# RNA polymerase sigma factor 70 region 4 type 2 domain-containing protein (Archaea): minibinder substitutions

Target sequence: MANRKREREQGKNDSKATAMQQSAEILLPTHIFQDRQVSVLEAISEFMKDSMGLTYHEIAVMLNRDDRTIWTCYNRAREKRKK

Starting design, a 67-residue minibinder: SLMPKEEDEILNSEMIDILLKFLDSLGPNLSNREFFERFFSDEEVRQKISPEHWRLFKKIWENLQKN

Modelled complex:
């Protein structure tokens, strides 16, 4: 009998239950877009990680993007700054 | 005119969502300059954005042209 209980799946992190349609409040200064060598997403990712102290995952969730995309954009921005 | 002396203007989440939705239509590799050049050329974008938000986006574009 498939009278299952979904509560058997015990997620210590109810990853979606906490965020309930809450849009994160993101505040970005307009000056991050002054660098013509970076893309928009690179500038946003770098600021959110380095200035706001967010993890790649947090940024990805807030921007509705994939974690790998944020990681790539951050690293590209950092490589461009090394020059 | 006399404008406020605030030089650091802030984009809120609504404005950022506008940018990211437009970015989805273009692809991820455009520079800031190329992105905003297309952003300001798109008539549908202009119709969707409030004058208050438009002013801030325009300031970003002006700063990019200064460089």
């Amino acid at each position: 009998m498939a009278n299952r209980k979904r509560e058997r799946e015990q997620g210590k992190n109810d990853s979606k239950a906490t965020a309930m349609q809450q849009s994160a409040e993101i505040l970005l200064p307009t000056h991050i877009f002054q660098d013509r060598q970076v893309s928009v997403l690179e500038a946003i990712s770098e600021f959110m990680k380095d200035s706001m102290g967010l993890t790649y995952h947090e940024i990805a969730v807030m921007l509705n993007r994939d974690d790998r995309t944020i990681w790539t954009c951050y690293n590209r921005a950092r490589e461009k700054r090394k020059k | 005119s006399l404008m406020p002396k605030e030089e650091d203007e802030i984009l809120n989440s609504e404005m950022i969502d506008i940018l990211l939705k437009f970015l989805d239509s273009l692809g991820p590799n455009l520079s800031n300059r190329e992105f905003f050049e297309r952003f300001f050329s798109d008539e549908e974008v202009r119709q969707k954005i409030s004058p208050e938000h438009w002013r801030l986006f325009k300031k970003i574009w002006e700063n990019l042209q200064k460089n």

Everything below, structures and outcomes alike, was computed; the changes in binding are predictions, and none was measured.

## L11Q and F36L

The best design so far was, at this point, the starting design. Its L11 sat in the N-terminal loop, where its backbone hydrogen-bonded with the backbone of the target's L28 and its side chain packed on the target's T30 and F33. F36, on the binder's helix 2, packed on F33 too. This design made L11 a polar glutamine and F36 a smaller leucine.

It underperformed by a wide margin in silico, and neither substitution was kept. The model could not place the variant with confidence, so it offers no new contacts to read. Glutamine was probably a poor partner for greasy F33, though F36L may have contributed.

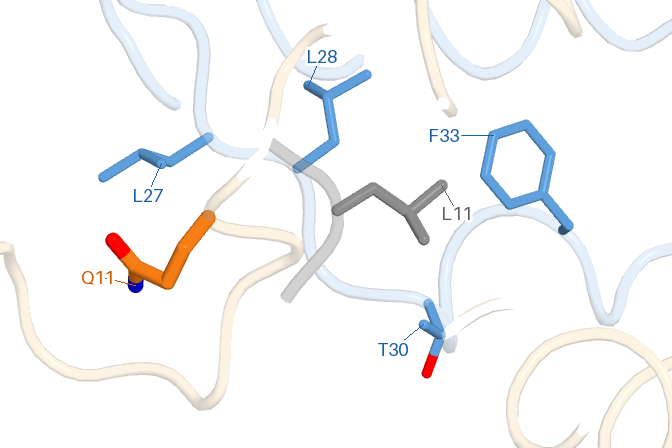
L11Q laid onto the earlier design's pose, with the old side chain in gray, the new one in orange and the target's L27, L28, T30 and F33 in blue. Throughout, dashed lines are the polar contacts of just the one model drawn; the text follows the consensus of the predictions, so the two can differ.

## E9R

E9 lay in the same binder loop, two residues before L11. Its one contact was a backbone-to-backbone hydrogen bond with the target's T30. The substitution swapped a negative side chain for a longer, positive one.

The predicted effect was neutral, and the best design so far stayed as it was. R9 kept the pairing with T30 and added a second hydrogen bond to that residue, again from the binder's backbone. Since the backbone did the work at this position, the side chain probably mattered little.

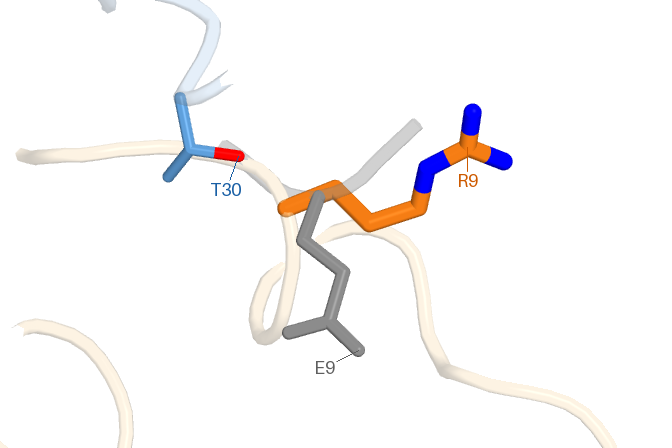
E9R beside the target's T30.

## L11S

Here L11 was changed alone, to a small, polar serine. At stake were the same backbone pairing with the target's L28 and the same packing on T30 and F33.

In silico, this design fell far behind the best design so far, and L11 was retained. Once more there was no trustworthy placement on the target. Serine has too little greasy surface to replace leucine against F33, which is the likely reason, and this time no second substitution clouds the reading.

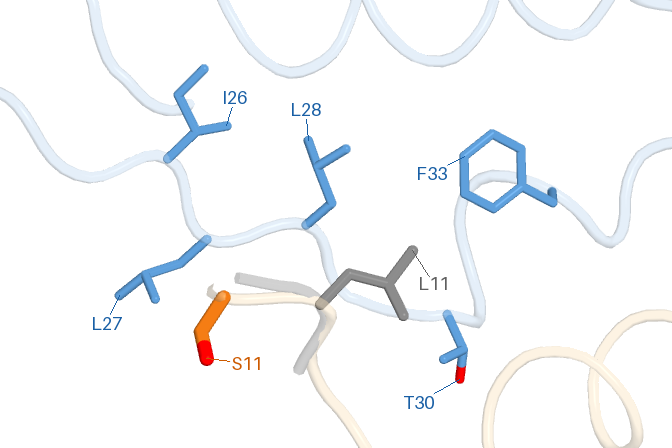
L11S laid near the target's I26, L27, L28, T30 and F33.

## N67Q

N67 was the binder's last residue, in the loop after helix 4, and its backbone hydrogen-bonded to the target's R36. Glutamine keeps the amide group but carries it on a side chain one carbon longer.

This design outperformed the starting design in silico and became the best design so far, so Q67 was carried forward. The bond to R36 remained, while the new side chain packed on R36 and hydrogen-bonded to the backbone of the target's Q34. The extra length probably let the amide reach a partner that asparagine had not.

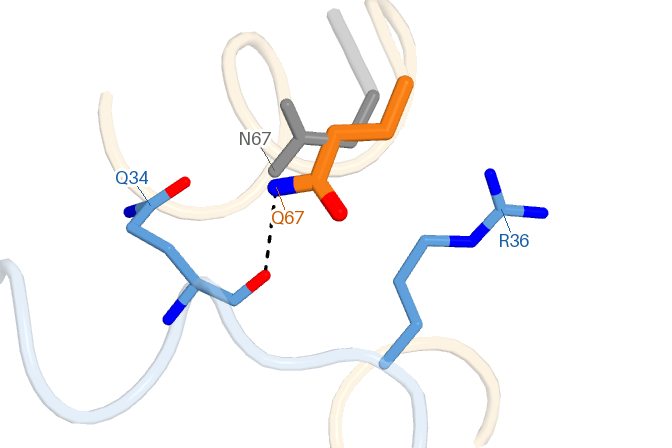
N67Q beside the target's Q34 and R36.

## E9A and L64V

E9 still paired with the target's T30 through its backbone. L64, on the binder's helix 4, packed on the target's Q34 and R36. The substitutions trimmed both side chains, to alanine and valine.

The predicted effect was negative, and both were dropped. A9 held the backbone pairing and packed on T30, but V64 lost its packing and kept only a backbone hydrogen bond to R36. Small gains by L20 and Q67, which touched the target's R65 and Q34, did not make up for it. The shorter valine probably covered the target less well, although the two substitutions were not tested apart.

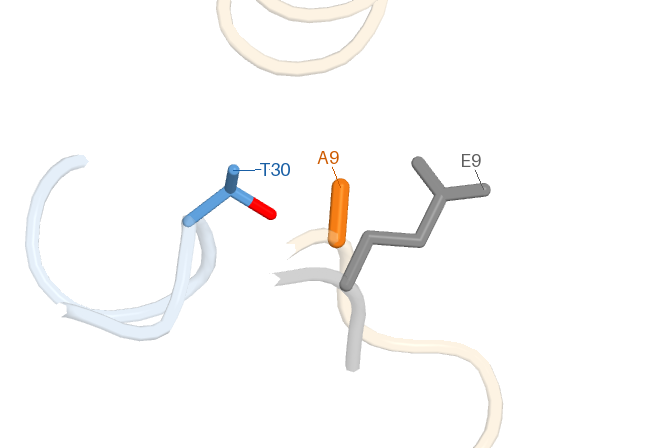
E9A beside the target's T30.

## L30M and I60V

L30, in the loop before helix 2, made only light contact with the target's S39 and V40. I60, on helix 4, packed on T30 and F33. Both replacements, methionine and valine, are also hydrophobic.

This design underperformed the best design so far in silico, which therefore remained unchanged. M30 touched the target as lightly as L30 had, and V60 still packed on T30 and F33. Elsewhere, Q67 lost its side-chain bond to the backbone of Q34, while N32 gained packing on S39. Valine is one carbon smaller than isoleucine and may have filled the site less well, but the pair leaves that unproven.

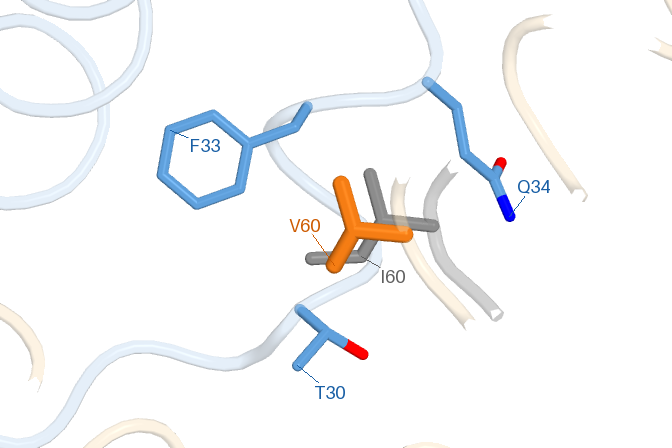
I60V beside the target's T30, F33 and Q34.

## D8S and F35K

D8, in the N-terminal loop, only brushed the target's H31. F35, on helix 2, packed on the target's V40. The substitutions put a neutral serine at the first position and a positively charged lysine at the second.

The predicted effect was strongly negative, and neither change was kept. The variant had no reliable placement on the target. Placing a charge where an aromatic ring had met greasy V40 is the likelier cause, given how little D8 touched, but D8S cannot be ruled out.

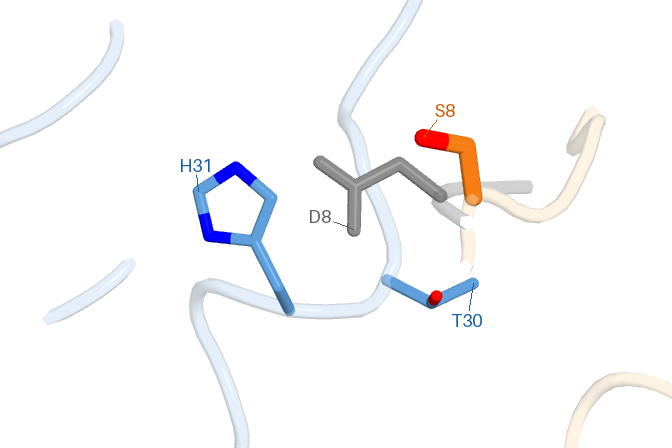
D8S laid onto the earlier design's pose, near the target's T30 and H31.

## E9R and N63D

E9R returned, now in the design carrying Q67 and paired with a second substitution. E9 still met the target's T30 through its backbone alone, while N63, on helix 4, packed on the target's Q34. Aspartate is close to asparagine in size but negatively charged.

This design outperformed the best design so far in silico and took its place, so R9 and D63 were both carried forward. R9 kept the backbone pairing with T30, and D63 made only slight contact with Q34. These contacts do not explain the gain. E9R had been neutral alone in the starting design, which hints at N63D, but N63D was never tried by itself.

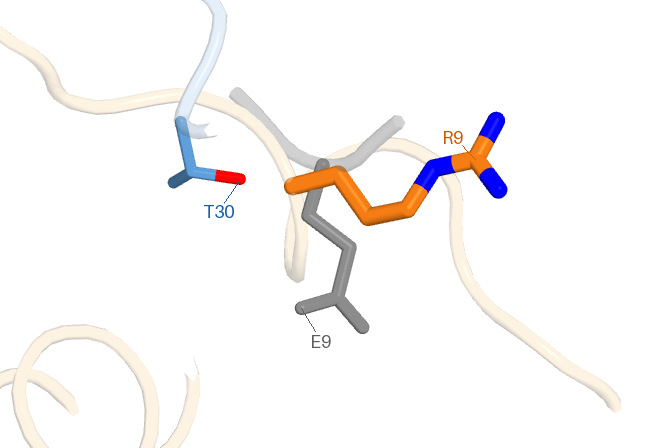
E9R beside the target's T30.

## R33D

R33, on the binder's helix 2, packed on the target's R36 even though both residues are positively charged. Aspartate is shorter and brings the opposite charge.

In silico, it underperformed the best design so far by a large margin, and R33 stayed. D33 did pack on R36 and form a salt bridge with it, while the neighboring N32 lost its packing on the target's V38. The contacts do not account for so large a drop: a new salt bridge in a model is no guarantee of better predicted binding.

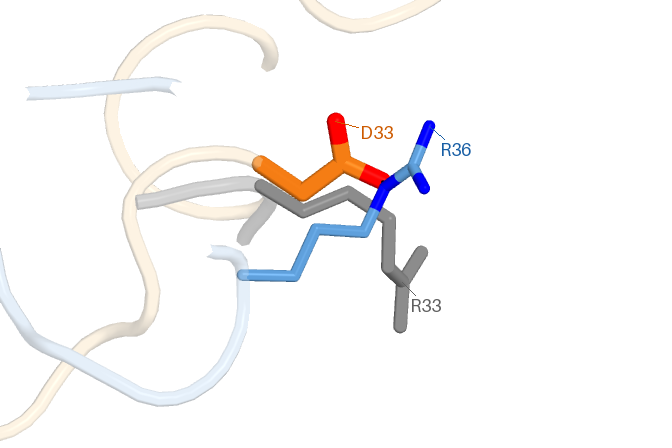
R33D beside the target's R36.

## I10T and R33L

I10, in the N-terminal loop, packed on the target's L27 and P29. R33 still lay against R36. Threonine is smaller and more polar than isoleucine, and leucine removes arginine's charge while staying hydrophobic.

The two together performed on a par with the best design so far in silico, and neither was adopted. T10 made only faint contact with L28, P29 and T30, whereas L33 still packed on R36. The loop contact was evidently weaker, yet the prediction barely moved; with both residues changed at once, their separate effects are unknown.

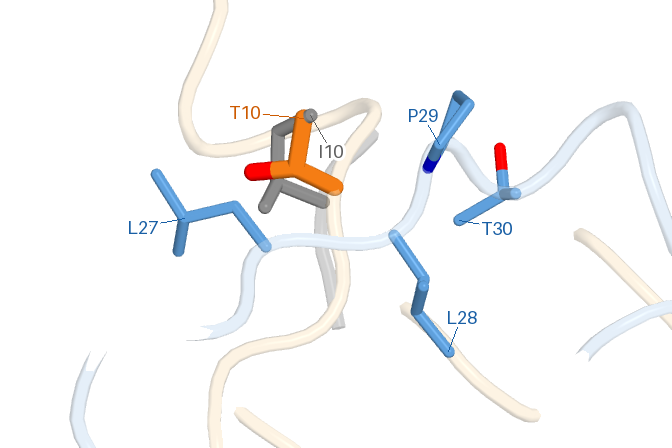
I10T beside the target's L27, L28, P29 and T30.

## N32Q and Q67T

N32, on helix 2, was among the busiest binder residues. It packed on the target's F33, V38 and V40, its side chain hydrogen-bonded to the backbone of D35, V38 and V40, and its own backbone paired with that of V38. Q67 packed on R36 and hydrogen-bonded to Q34, including its backbone. The substitutions lengthened the first side chain and shortened the second.

The predicted effect was strongly negative, so N32 and Q67 were retained. Q32 kept its bonds to D35 and V38 but lost the one to V40 and the backbone pairing. T67 was left with a backbone bond to R36, and R33 lost its packing there. The longer amide probably suited N32's site less well, though Q67T may share the blame.

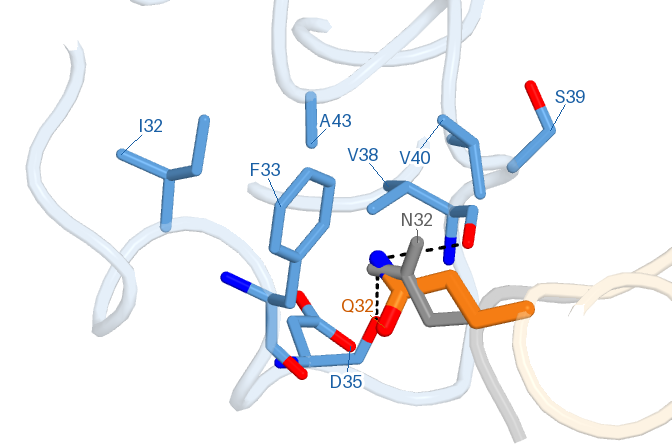
N32Q beside the target's I32, F33, D35, V38, S39, V40 and A43.

## L11P

L11 was again changed alone, this time to proline. The leucine still paired with the backbone of the target's L28 and packed on T30 and F33.

This design underperformed the best design so far in silico, again by a wide margin, and was set aside. No confident placement came out of the model. Proline's ring restricts the backbone and offers less greasy bulk than leucine, and either could plausibly have hurt.

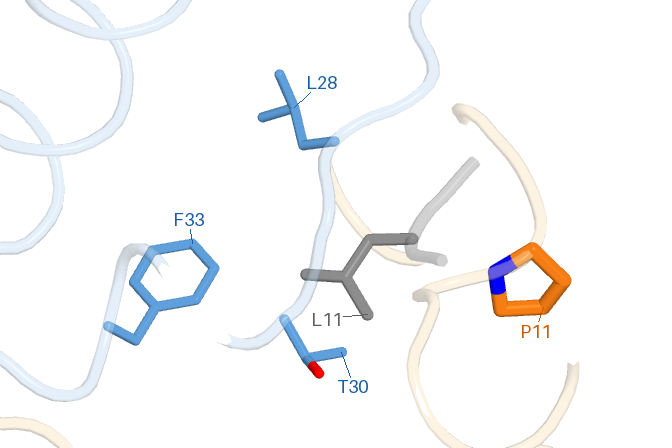
L11P laid onto the earlier design's pose, near the target's L28, T30 and F33.

## I16D and N32I

I16, on helix 1, packed on the target's I26 and L28. N32 kept its web of hydrogen bonds and packing around D35, V38 and V40. One substitution put a negative charge among greasy neighbors; the other replaced an amide with a purely hydrophobic side chain.

Predicted binding fell sharply, and both originals stayed. The model gave no dependable pose. Either change could be responsible: aspartate is a poor match for I26 and L28, and isoleucine cannot form side-chain hydrogen bonds.

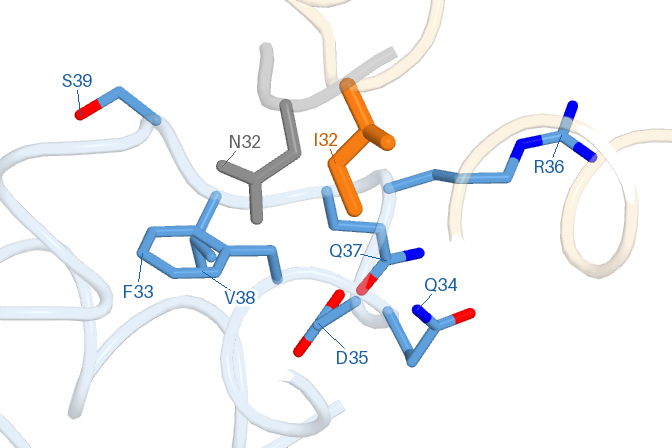
N32I laid onto the earlier design's pose, near the target's F33, Q34, D35, R36, Q37, V38 and S39.

## I60T

I60, on helix 4, packed on the target's T30 and F33. Threonine has a similar branched shape but carries a hydroxyl group, and here it was the only change.

The predicted effect was negative and large, so I60 was kept. T60 only grazed T30. F57 now packed on T30, but N32 lost its packing on F33 and V38 and its backbone pairing with V38. Threonine probably gave up greasy contact that F33 needed.

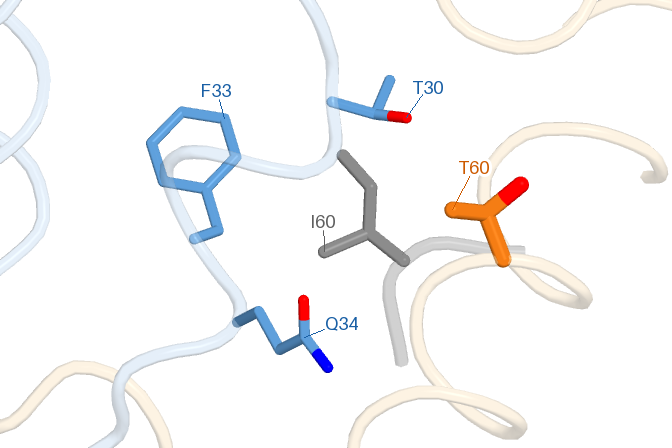
I60T beside the target's T30, F33 and Q34.

## L20F and N32Y

L20, on helix 1, packed on the target's L63 and hydrogen-bonded through its backbone to R65. N32 held its usual contacts with F33, D35, V38 and V40. Both replacements are larger and aromatic.

This design trailed far behind the best design so far in silico, and neither substitution was kept. The variant could not be placed with confidence. Both sites were probably too snug for a bulky ring, but the result does not say which mattered more.

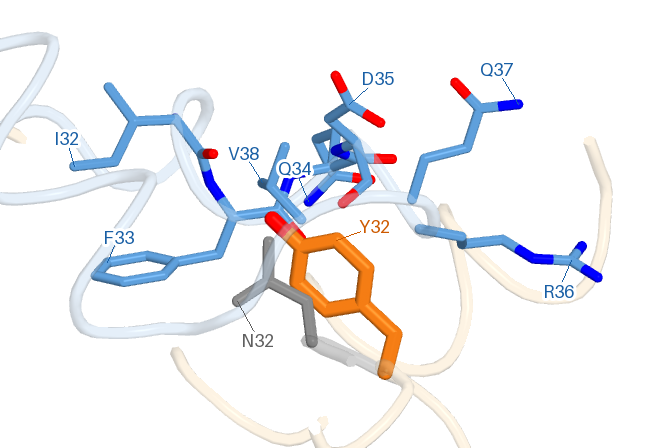
N32Y laid onto the earlier design's pose, near the target's I32, F33, Q34, D35, R36, Q37 and V38.

## I10M and L56V

I10 packed on the target's L27 and P29. L56, on helix 4, had no lasting contact with the target. Methionine is a longer, more flexible hydrophobic residue than isoleucine, and valine is a smaller one than leucine.

The predicted effect was positive, and M10 and V56 joined R9, D63 and Q67 in the best design so far. M10 packed on L28 as well as L27 and P29, while V56 came only lightly against T30. The wider reach of methionine is a plausible reason, though L56V was not tested separately.

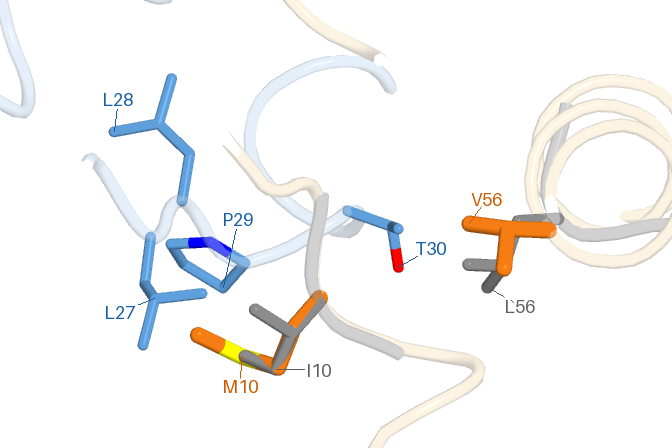
I10M and L56V beside the target's L27, L28, P29 and T30.

## D24Q and I60Q

D24, on helix 1, formed a salt bridge with the target's R65. I60 packed on T30 and F33, and its backbone hydrogen-bonded to Q34. Glutamine took both places, removing a charge from one and a greasy side chain from the other.

In silico, this design underperformed the best design so far by a wide margin, and both residues were restored. Q24 packed on N64 instead of bridging to R65, and Q60 hydrogen-bonded with T30 but lost its packing. L20 and N32 also lost contacts. The missing salt bridge and the missing greasy contact are both plausible causes.

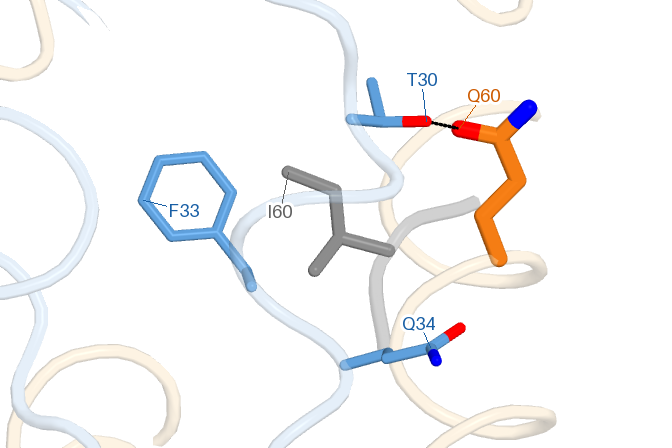
I60Q beside the target's T30, F33 and Q34.

## The best design overall

The best design overall was the one that introduced I10M and L56V. It differs from the starting design by E9R, I10M, L56V, N63D and N67Q, and its predicted improvement over that start is large.

Final design: SLMPKEEDRMLNSEMIDILLKFLDSLGPNLSNREFFERFFSDEEVRQKISPEHWRVFKKIWEDLQKQ

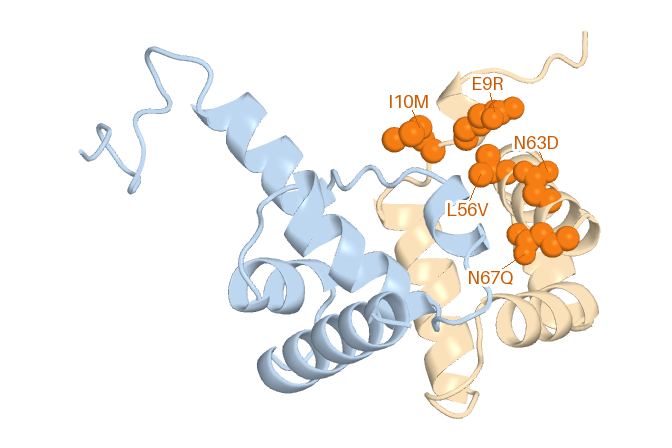
The whole final complex, with the target in pale blue, the binder in pale orange and the side chains that differ from the start as orange spheres.

## What this target wants from a binder

The predictions favor a greasy core around the target's F33. L11 and I60 carry much of it: L11 failed as serine and as proline, and I60 failed as threonine, each changed alone. Both positions call for a sizeable hydrophobic side chain. I16, L20 and F35 appear to need fitting hydrophobic residues too, though their replacements were tested only in pairs.

At N32, asparagine is the safest choice. Glutamine, isoleucine and tyrosine all came with large predicted losses, but always beside another substitution. D24 is worth keeping for its salt bridge with the target's R65, with the same caution.

The edges leave more room. Position 67 favors glutamine, which reaches the target's Q34 and R36. Position 10 seems to suit a long hydrophobic residue such as methionine, and position 9 works mainly through its backbone. Avoid aspartate at position 33, despite the salt bridge it forms with the target's R36, and avoid polar or charged side chains facing F33, V40 or the I26 and L28 patch.